# Reading a nanobody interface on a Burkholderia DUF4406 protein

The surface this nanobody covers on its target, a DUF4406 domain-containing protein from Burkholderia, has two parts. One is a helical patch bearing isoleucine, phenylalanine and asparagine. The other is made of loops and nearby helical tryptophans.

Target sequence: MKVYLSGPISGIEKGNKPLFDAETVRLRALGYEVINPWELNPEEGADWMECMLVDLPAVKSCHAIALLPGWIFSNGAQMEYITARKYGLVVLHAADIVEEVAA

Starting nanobody: QLQLVESGGGLVQAGGSMRLSCAASGFISGYSMGWHRQAPGKQRELVAKINVVGPGADDSVKGRFTISRDNTKNTVYLQMNSLKVEDTAVYYCAAIKESRVTADYYWGQGTQVTVSS

Co-folded model of the target and the binder:
């Protein structure tokens, strides 16, 4: 099951990367294929729109979106959420994913 | 340079409602807009934010505050319901220009909200 990890970056300490990376490790240990936007666009100084142009197609390629805390306040995360809804992805909160992926 | 002017503050009894307005000197359609508050001796805190697109959200566990925007009038609103004495603060409107990792804030002067018991 391929999951896009979505959450706020702008104006957060270290771009919220520690949370993105920790959740990526945890979800992969549960058997999920995880798309982490910090892995897609690793350069901190990357342009916001250029990052979104990479991120949104990646959302479309996933089966689910996993929302991090504060996503509702983030322009990027809200656009990813809308994209996920448009393409029929399963919408999950990352914190609710606690069981191994079904075989 | 974008300028923001808050209005609608004042004295209200606990349990009451109040609507704050924030008039902008220019187009706000490209900005996230927020309401923050600062009580005496406290740090300024986010109360509600509405992004460039999508619905507004509040930072209240109980959902008592609702942010909205009217881009055709360059105005942002905060509807505050079920007010408590602890909501007493100066409320600031903010326009927020975001890059990937940064957020630049443009602040209004603030409007006082006082909730009496």
């Amino acid at each position: 099951m391929k999951v896009y990890l979505s959450g706020p970056i702008s104006g957060i300490e270290k771009g919220n990367k520690p949370l993105f990376d920790a959740e990526t490790v945890r979800l992969r240990a549960l058997g999920y294929e995880v798309i982490n936007p910090w892995e897609l666009n690793p350069e901190e100084g990357a342009d916001w729109m250029e990052c979104m142009l990479v991120d949104l197609p990646a959302v479309k390629s996933c089966h689910a979106i996993a929302l991090l805390p504060g996503w509702i306040f983030s322009n990027g995360a809200q656009m990813e959420y809308i994209t996920a809804r448009k393409y029929g992805l399963v919408v999950l909160h990352a914190a609710d994913i606690v069981e191994e992926v079904a075989a | 340079q974008l300028q923001l002017v808050e209005s609608g503050g004042g004295l209200v009894q606990a349990g009451g409602s109040m609507r704050l307005s924030c008039a902008a000197s220019g187009f706000i359609s490209g900005y996230s807009m927020g309401w923050h508050r600062q009580a005496p001796g406290k740090q300024r805190e986010l109360v509600a934010k509405i992004n460039v697109v999508g619905p507004g959200a509040d930072d209240s566990v109980k959902g008592r505050f609702t942010i909205s925007r009217d881009n055709t009038k360059n105005t942002v609103y905060l509807q505050m319901n079920s007010l408590k004495v602890e909501d007493t603060a100066v409320y600031y409107c903010a326009a927020i220009k975001e890059s990937r990792v940064t957020a630049d804030y443009y602040w209004g002067q603030g409007t006082q909200v006082t909730v009496s018991s």

Every structure and outcome here is computed, and none is measured in a laboratory. Residues are numbered sequentially along each chain, not by an antibody scheme. Each mutant makes one change to the running best, initially the starting nanobody, and is compared with it.

## CDR2 and CDR3 across the site

The binder's Asn51, in CDR2, hydrogen-bonds to the backbone of target Ile72, Phe73 and Ser74 and rests against Asn75. What does N51I do?

Prediction: The modelled interface is about as good, and the change is not kept. Ile51 lies against target Phe73 and Gln78, binder Val53 gains target Gln78 and Ile82, and binder Ala57 loses target Ile72. New packing may offset the lost hydrogen bonds.

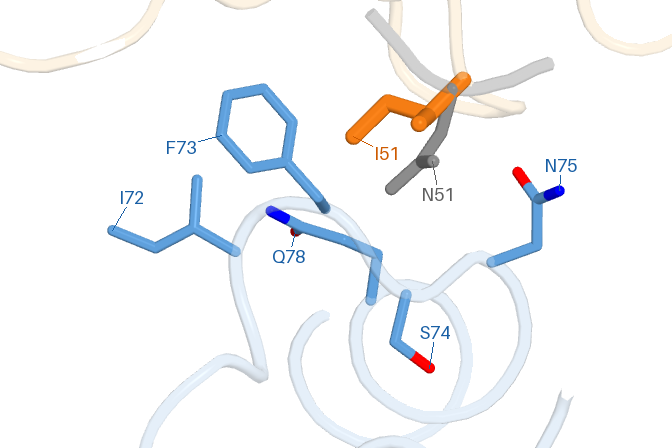
N51I, with the old side chain gray, the new one orange, and target residues including Phe73 and Gln78 blue. Throughout, dashed lines are the polar contacts of just the one model drawn; the description keeps to bonds found in a majority of the models.

In CDR3, the binder's Arg100 lies against target Trp38, Asn41, Trp48 and Cys51, hydrogen-bonds to the backbone of Asn41 and Glu43, and holds Ser10 through its own backbone. How does R100Y fare?

Prediction: This mutant is a poorer predicted binder and is set aside. It cannot be placed reliably, but a rigid, neutral ring probably cannot reproduce arginine's reach and hydrogen bonding.

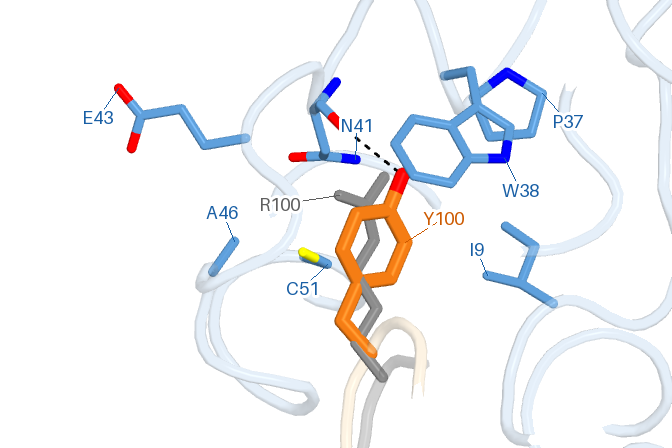
R100Y with target Trp38, Asn41, Glu43 and Cys51.

The binder's Glu98 touches target Ser10 and hydrogen-bonds to target Asn75, bridging both parts of the site. What follows from reversing its charge with E98R?

Prediction: Predicted affinity decreases sharply, leaving no dependable binding geometry. Glutamate accepts hydrogen bonds whereas the longer arginine donates them, so the bridge plausibly breaks.

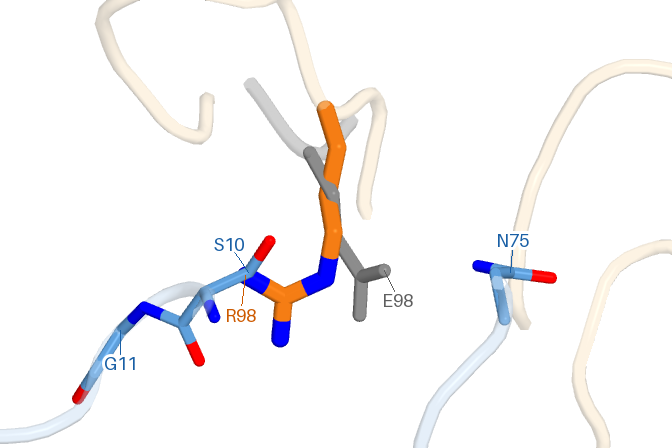
E98R laid onto the earlier design's pose, beside target Ser10, Gly11 and Asn75.

What if R100V puts a short, branched side chain where the binder's arginine reaches target Trp38, Asn41 and Glu43?

Prediction: The mutant is predicted to bind far more weakly, and its placement is uncertain. Valine presumably gives up both the long packing surface and the polar tip, while tyrosine at least offers bulk.

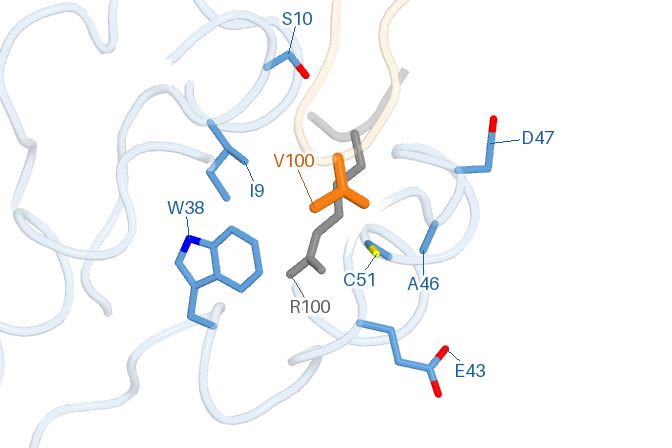
R100V with target Ser10, Trp38, Glu43 and Cys51.

Back in CDR2, how does N51Y, an aromatic ring in place of the amide bonded to the target's Ile72–Ser74 backbone, affect the design?

Prediction: The modelled interface deteriorates greatly. No contacts can be trusted, but since isoleucine is tolerated, the likely trouble is the ring's size.

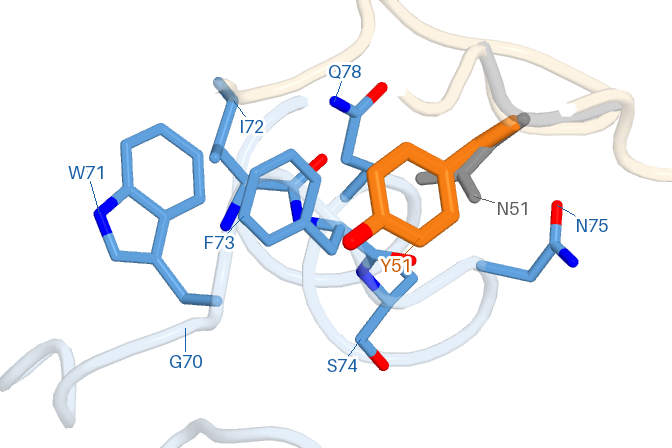
N51Y overlaid on the earlier pose, near target Ile72 through Asn75.

The binder's Lys49, also in CDR2, lies along target Phe73 and hydrogen-bonds to its backbone. What is the effect of K49E?

Prediction: The change is expected to hurt badly, and no reliable arrangement emerges. Lysine can lay its hydrocarbon stem against a ring while donating a hydrogen bond to a carbonyl. Glutamate is shorter and cannot donate, which may explain the loss.

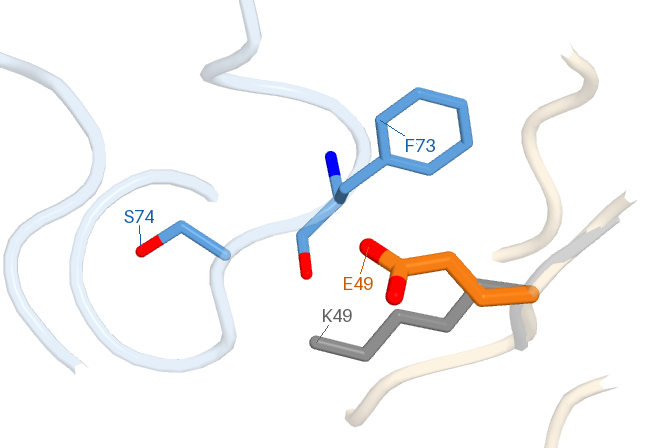
K49E superimposed on the earlier pose, with target Phe73 and Ser74.

Thr102, in the binder's CDR3, only grazes target Ser10 and Gly11. What comes of T102H?

Prediction: Predicted affinity is essentially unchanged, and threonine stays. His102 grazes the same residues, suggesting that this side chain contributes little.

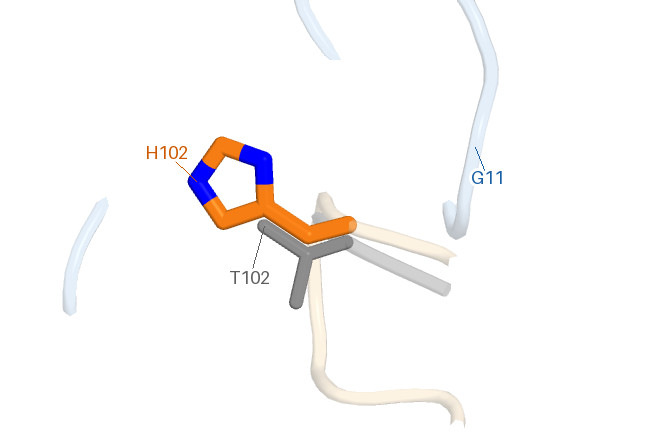
T102H beside target Gly11.

N51Q keeps the binder's amide, which bonds to the target's Ile72–Ser74 backbone, but moves it one carbon farther out. How does that compare?

Prediction: The mutant is a much poorer predicted binder, with no trustworthy placement. Hydrogen bonds depend on distance and angle, and the longer amide may neither fit nor find partners.

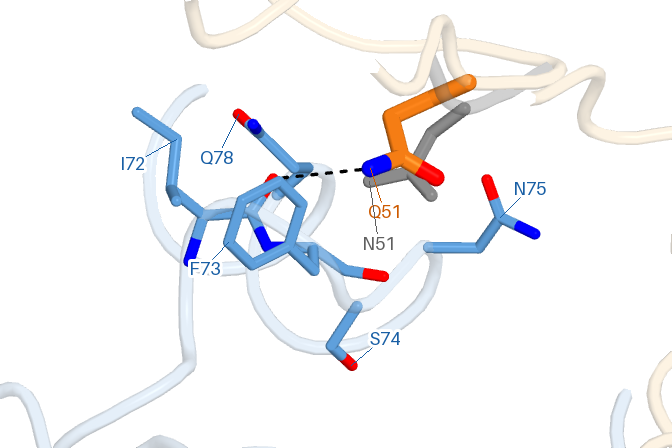
N51Q with target Ile72 through Asn75 and Gln78.

N51D instead keeps asparagine's shape beside that same target backbone and adds a negative charge. What happens?

Prediction: Binding is predicted to be far weaker, and the geometry is unresolved. Aspartate probably sets its charge against backbone carbonyl oxygens, a penalty that neutral isoleucine avoids.

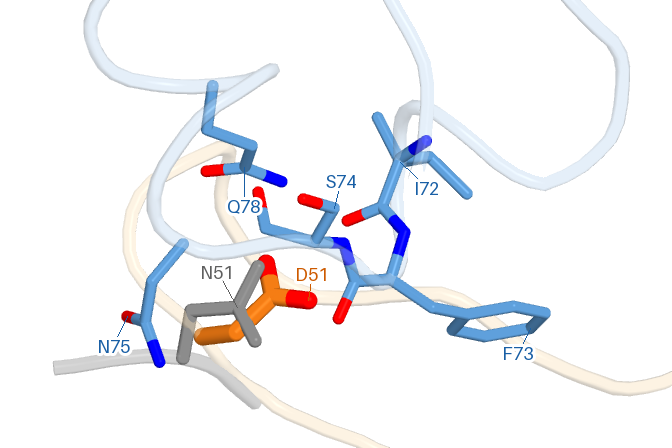
N51D laid onto the earlier pose, near target Ile72, Phe73 and Ser74.

## CDR2 along the helical patch

The binder's Asp58 makes only glancing contact with target Phe73. What does removing its charge with D58N do?

Prediction: The modelled interface holds about level, so the starting nanobody remains the running best. Asn58 is just as marginal to Phe73, and the charge seems unimportant here.

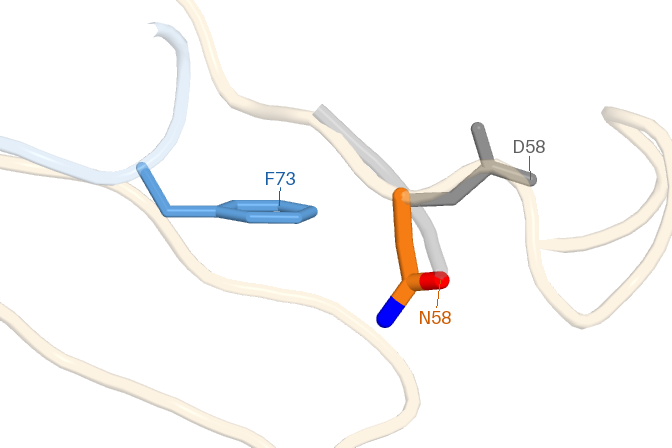
D58N next to target Phe73.

The binder's Val52 rests against target Asn75 and hydrogen-bonds to it through the binder backbone. How does the larger side chain of V52F fare?

Prediction: The modelled interface improves, and V52F is carried forward. Phe52 keeps the hydrogen bond but not the packing, binder Val53 gains target Met79, and binder Ala57 loosens from target Ile72. The ring makes no clear contact itself, so it may act by repositioning the loop.

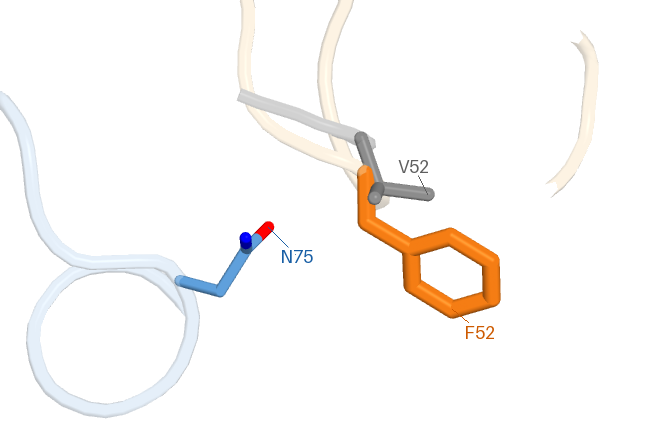
V52F beside target Asn75.

The binder's Ala57 now only brushes target Ile72. What results from A57I?

Prediction: This mutant is predicted to bind more tightly and becomes the running best. Ile57 merely skims target Ile72 and Phe73, and binder Arg100 loses its contact with target Trp48. These contacts do not explain the gain.

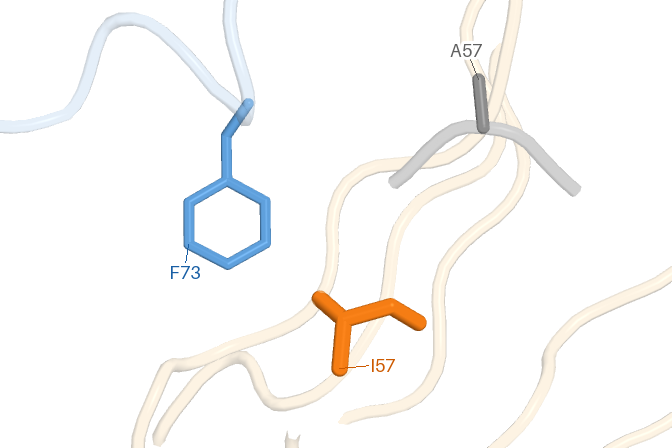
A57I near target Phe73, with the old binder laid onto the new pose.

## The Trp38 side and the Phe73 side

In CDR3, the binder's Val101 sits against target Trp38 and Glu44 and shares a backbone-to-backbone hydrogen bond with Gly11. What does V101L do?

Prediction: Predicted affinity hardly moves, and valine stays. Leucine keeps the same contacts, while binder Arg100 regains target Trp48. Either aliphatic side chain apparently covers this spot adequately.

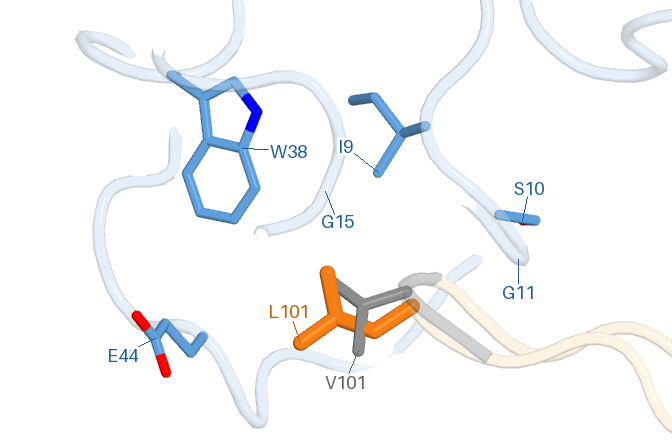
V101L with target Gly11, Trp38 and Glu44.

Gly56, in the binder's CDR2, lies just within reach of target Ile72, Phe73 and Gln78. What happens with G56W?

Prediction: The modelled interface deteriorates severely, and the binder has no convincing position. Tryptophan may crowd the helical patch, or the loop may need a backbone shape that favors glycine.

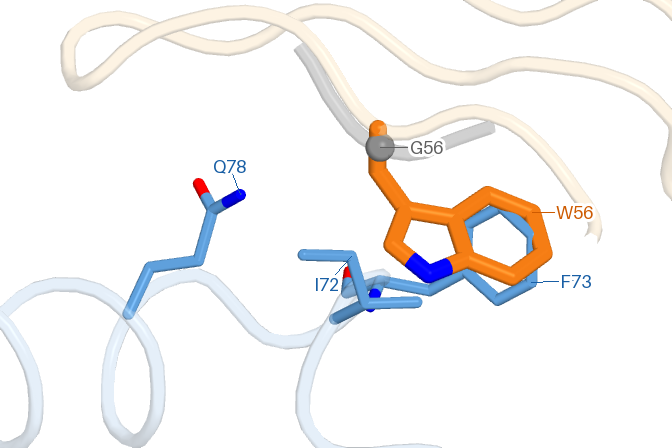
G56W overlaid on the earlier pose, with target Ile72, Phe73 and Gln78.

How does V101H compare, placing a polar ring where the binder's valine meets target Trp38 and Glu44?

Prediction: The change is expected to hurt and is dropped. His101 keeps the bond to target Gly11, touches Glu44 and bonds to its backbone, but loses Trp38. Binder Arg100 regains target Trp48. Since valine and leucine both reach Trp38, that nonpolar contact seems worth more than the added hydrogen bond.

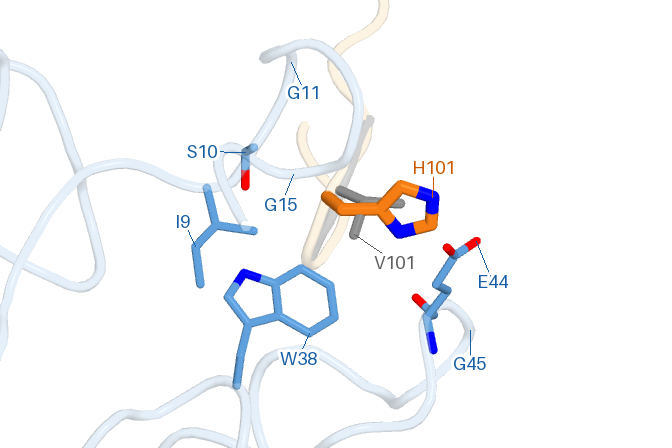
V101H with target Gly11, Trp38, Glu44 and Gly45.

In the running best, binder Asn51 hydrogen-bonds to target Gln78 and the Phe73 backbone, and lies against Asn75 and Gln78. What is the effect of N51T?

Prediction: The mutant is a comparable predicted binder and is not adopted. Thr51 retains the Asn75 contact and the Gln78 hydrogen bond, and binder Arg100 again meets target Trp48. As with isoleucine, a compact neutral residue appears to manage without bonding to the target backbone.

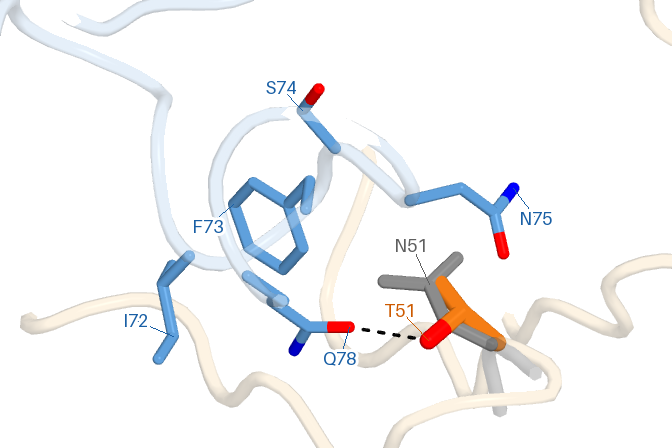
N51T with target Phe73, Asn75 and Gln78.

What about G56L, which gives the binder a medium-sized aliphatic side chain where glycine skirts target Ile72, Phe73 and Gln78?

Prediction: Predicted affinity decreases steeply, with no reliable picture of the complex. Leucine and tryptophan both fare badly, pointing to limited room or a need for glycine's flexibility, though they cannot distinguish the two.

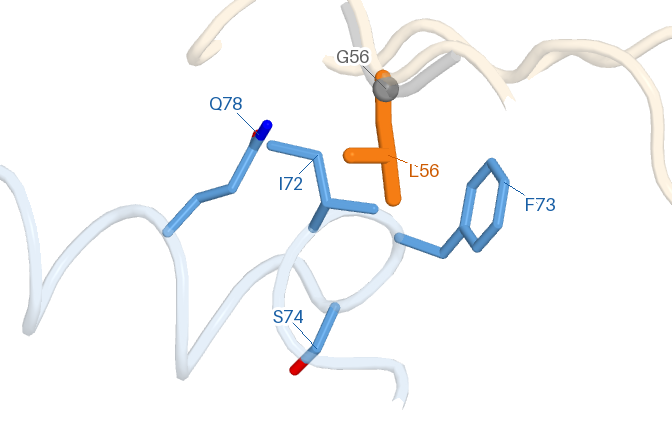
G56L superimposed on the earlier pose, near target Ile72, Phe73, Ser74 and Gln78.

Ser99, in the binder's CDR3, hydrogen-bonds to target Ser10 through its own backbone. What does removing the side chain with S99G do?

Prediction: The change is expected to make little difference, and serine stays. Gly99 keeps the bond, and binder Val101 adds contacts with target Ile9 and Gly15. The backbone probably does the work at this position.

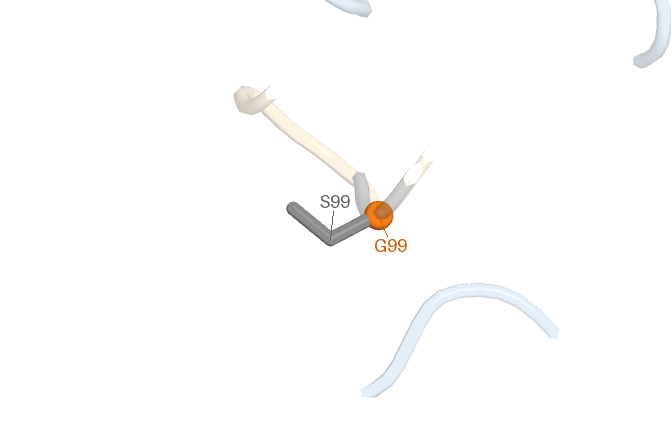
S99G, with no target residue close enough to be drawn.

And what if N51G removes the binder side chain that meets target Phe73, Asn75 and Gln78?

Prediction: Predicted affinity increases, and the change is kept. Gly51 scarcely reaches target Asn75, and a backbone hydrogen bond to target Gln78 passes from binder Pro55 to Gly54. Extra room or flexibility may let CDR2 settle differently, consistent with a tight spot that tolerates compact neutral residues but not long, bulky or acidic ones.

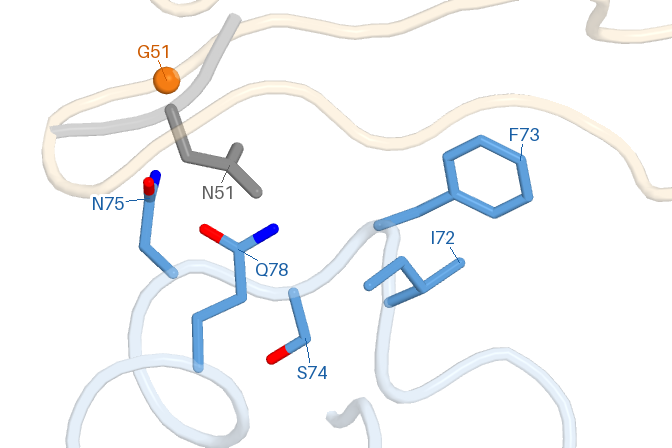
N51G with target Ile72 through Asn75 and Gln78.

## The whole interface

The best design overall carries N51G, V52F and A57I, all in CDR2. It is a far better predicted binder than the start, and its interface is modelled with confidence.

Final nanobody: QLQLVESGGGLVQAGGSMRLSCAASGFISGYSMGWHRQAPGKQRELVAKIGFVGPGIDDSVKGRFTISRDNTKNTVYLQMNSLKVEDTAVYYCAAIKESRVTADYYWGQGTQVTVSS

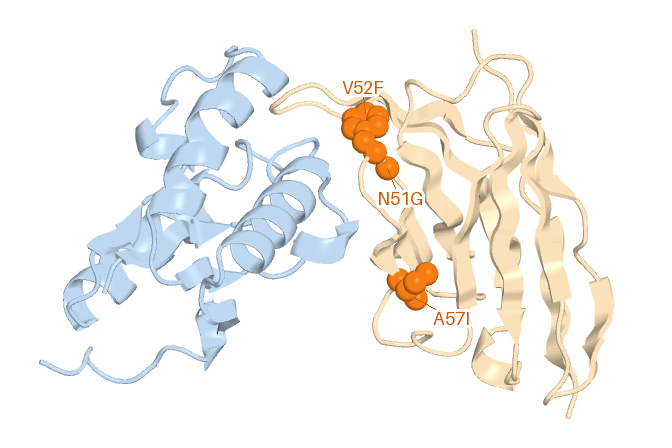
The final complex, with the target pale blue, the binder pale orange, and side chains that differ from the start as orange spheres.

On the target's loops, the predictions favor a CDR3 backbone that hydrogen-bonds to target Ser10 and Gly11. Binder Arg100 supplies a long side chain that lies against target Trp38, Asn41 and Cys51 and bonds to the loop backbone, and neither tyrosine nor valine replaces it. Binder position 101 suits valine or leucine against target Trp38 better than histidine. Binder Glu98 links target Ser10 to Asn75.

On the helical patch, binder Leu46 and Lys49 cover target Phe73, while binder Ser32 and the Phe52 backbone bond to target Asn75, which Phe52 also rests against in the final model. Binder Val53 meets target Gln78 and Met79, and the binder's Gly54 backbone bonds to that glutamine. Here the predictions favor a binder with glycine at 51 and 56, phenylalanine at 52 and isoleucine at 57.

Binder positions 58, 99 and 102 each tolerate the one change tried. What the predictions most disfavor is reversing the charge of Lys49 or Glu98, shortening Arg100 to valine, adding bulk at 56, or placing tyrosine, glutamine or aspartate at 51.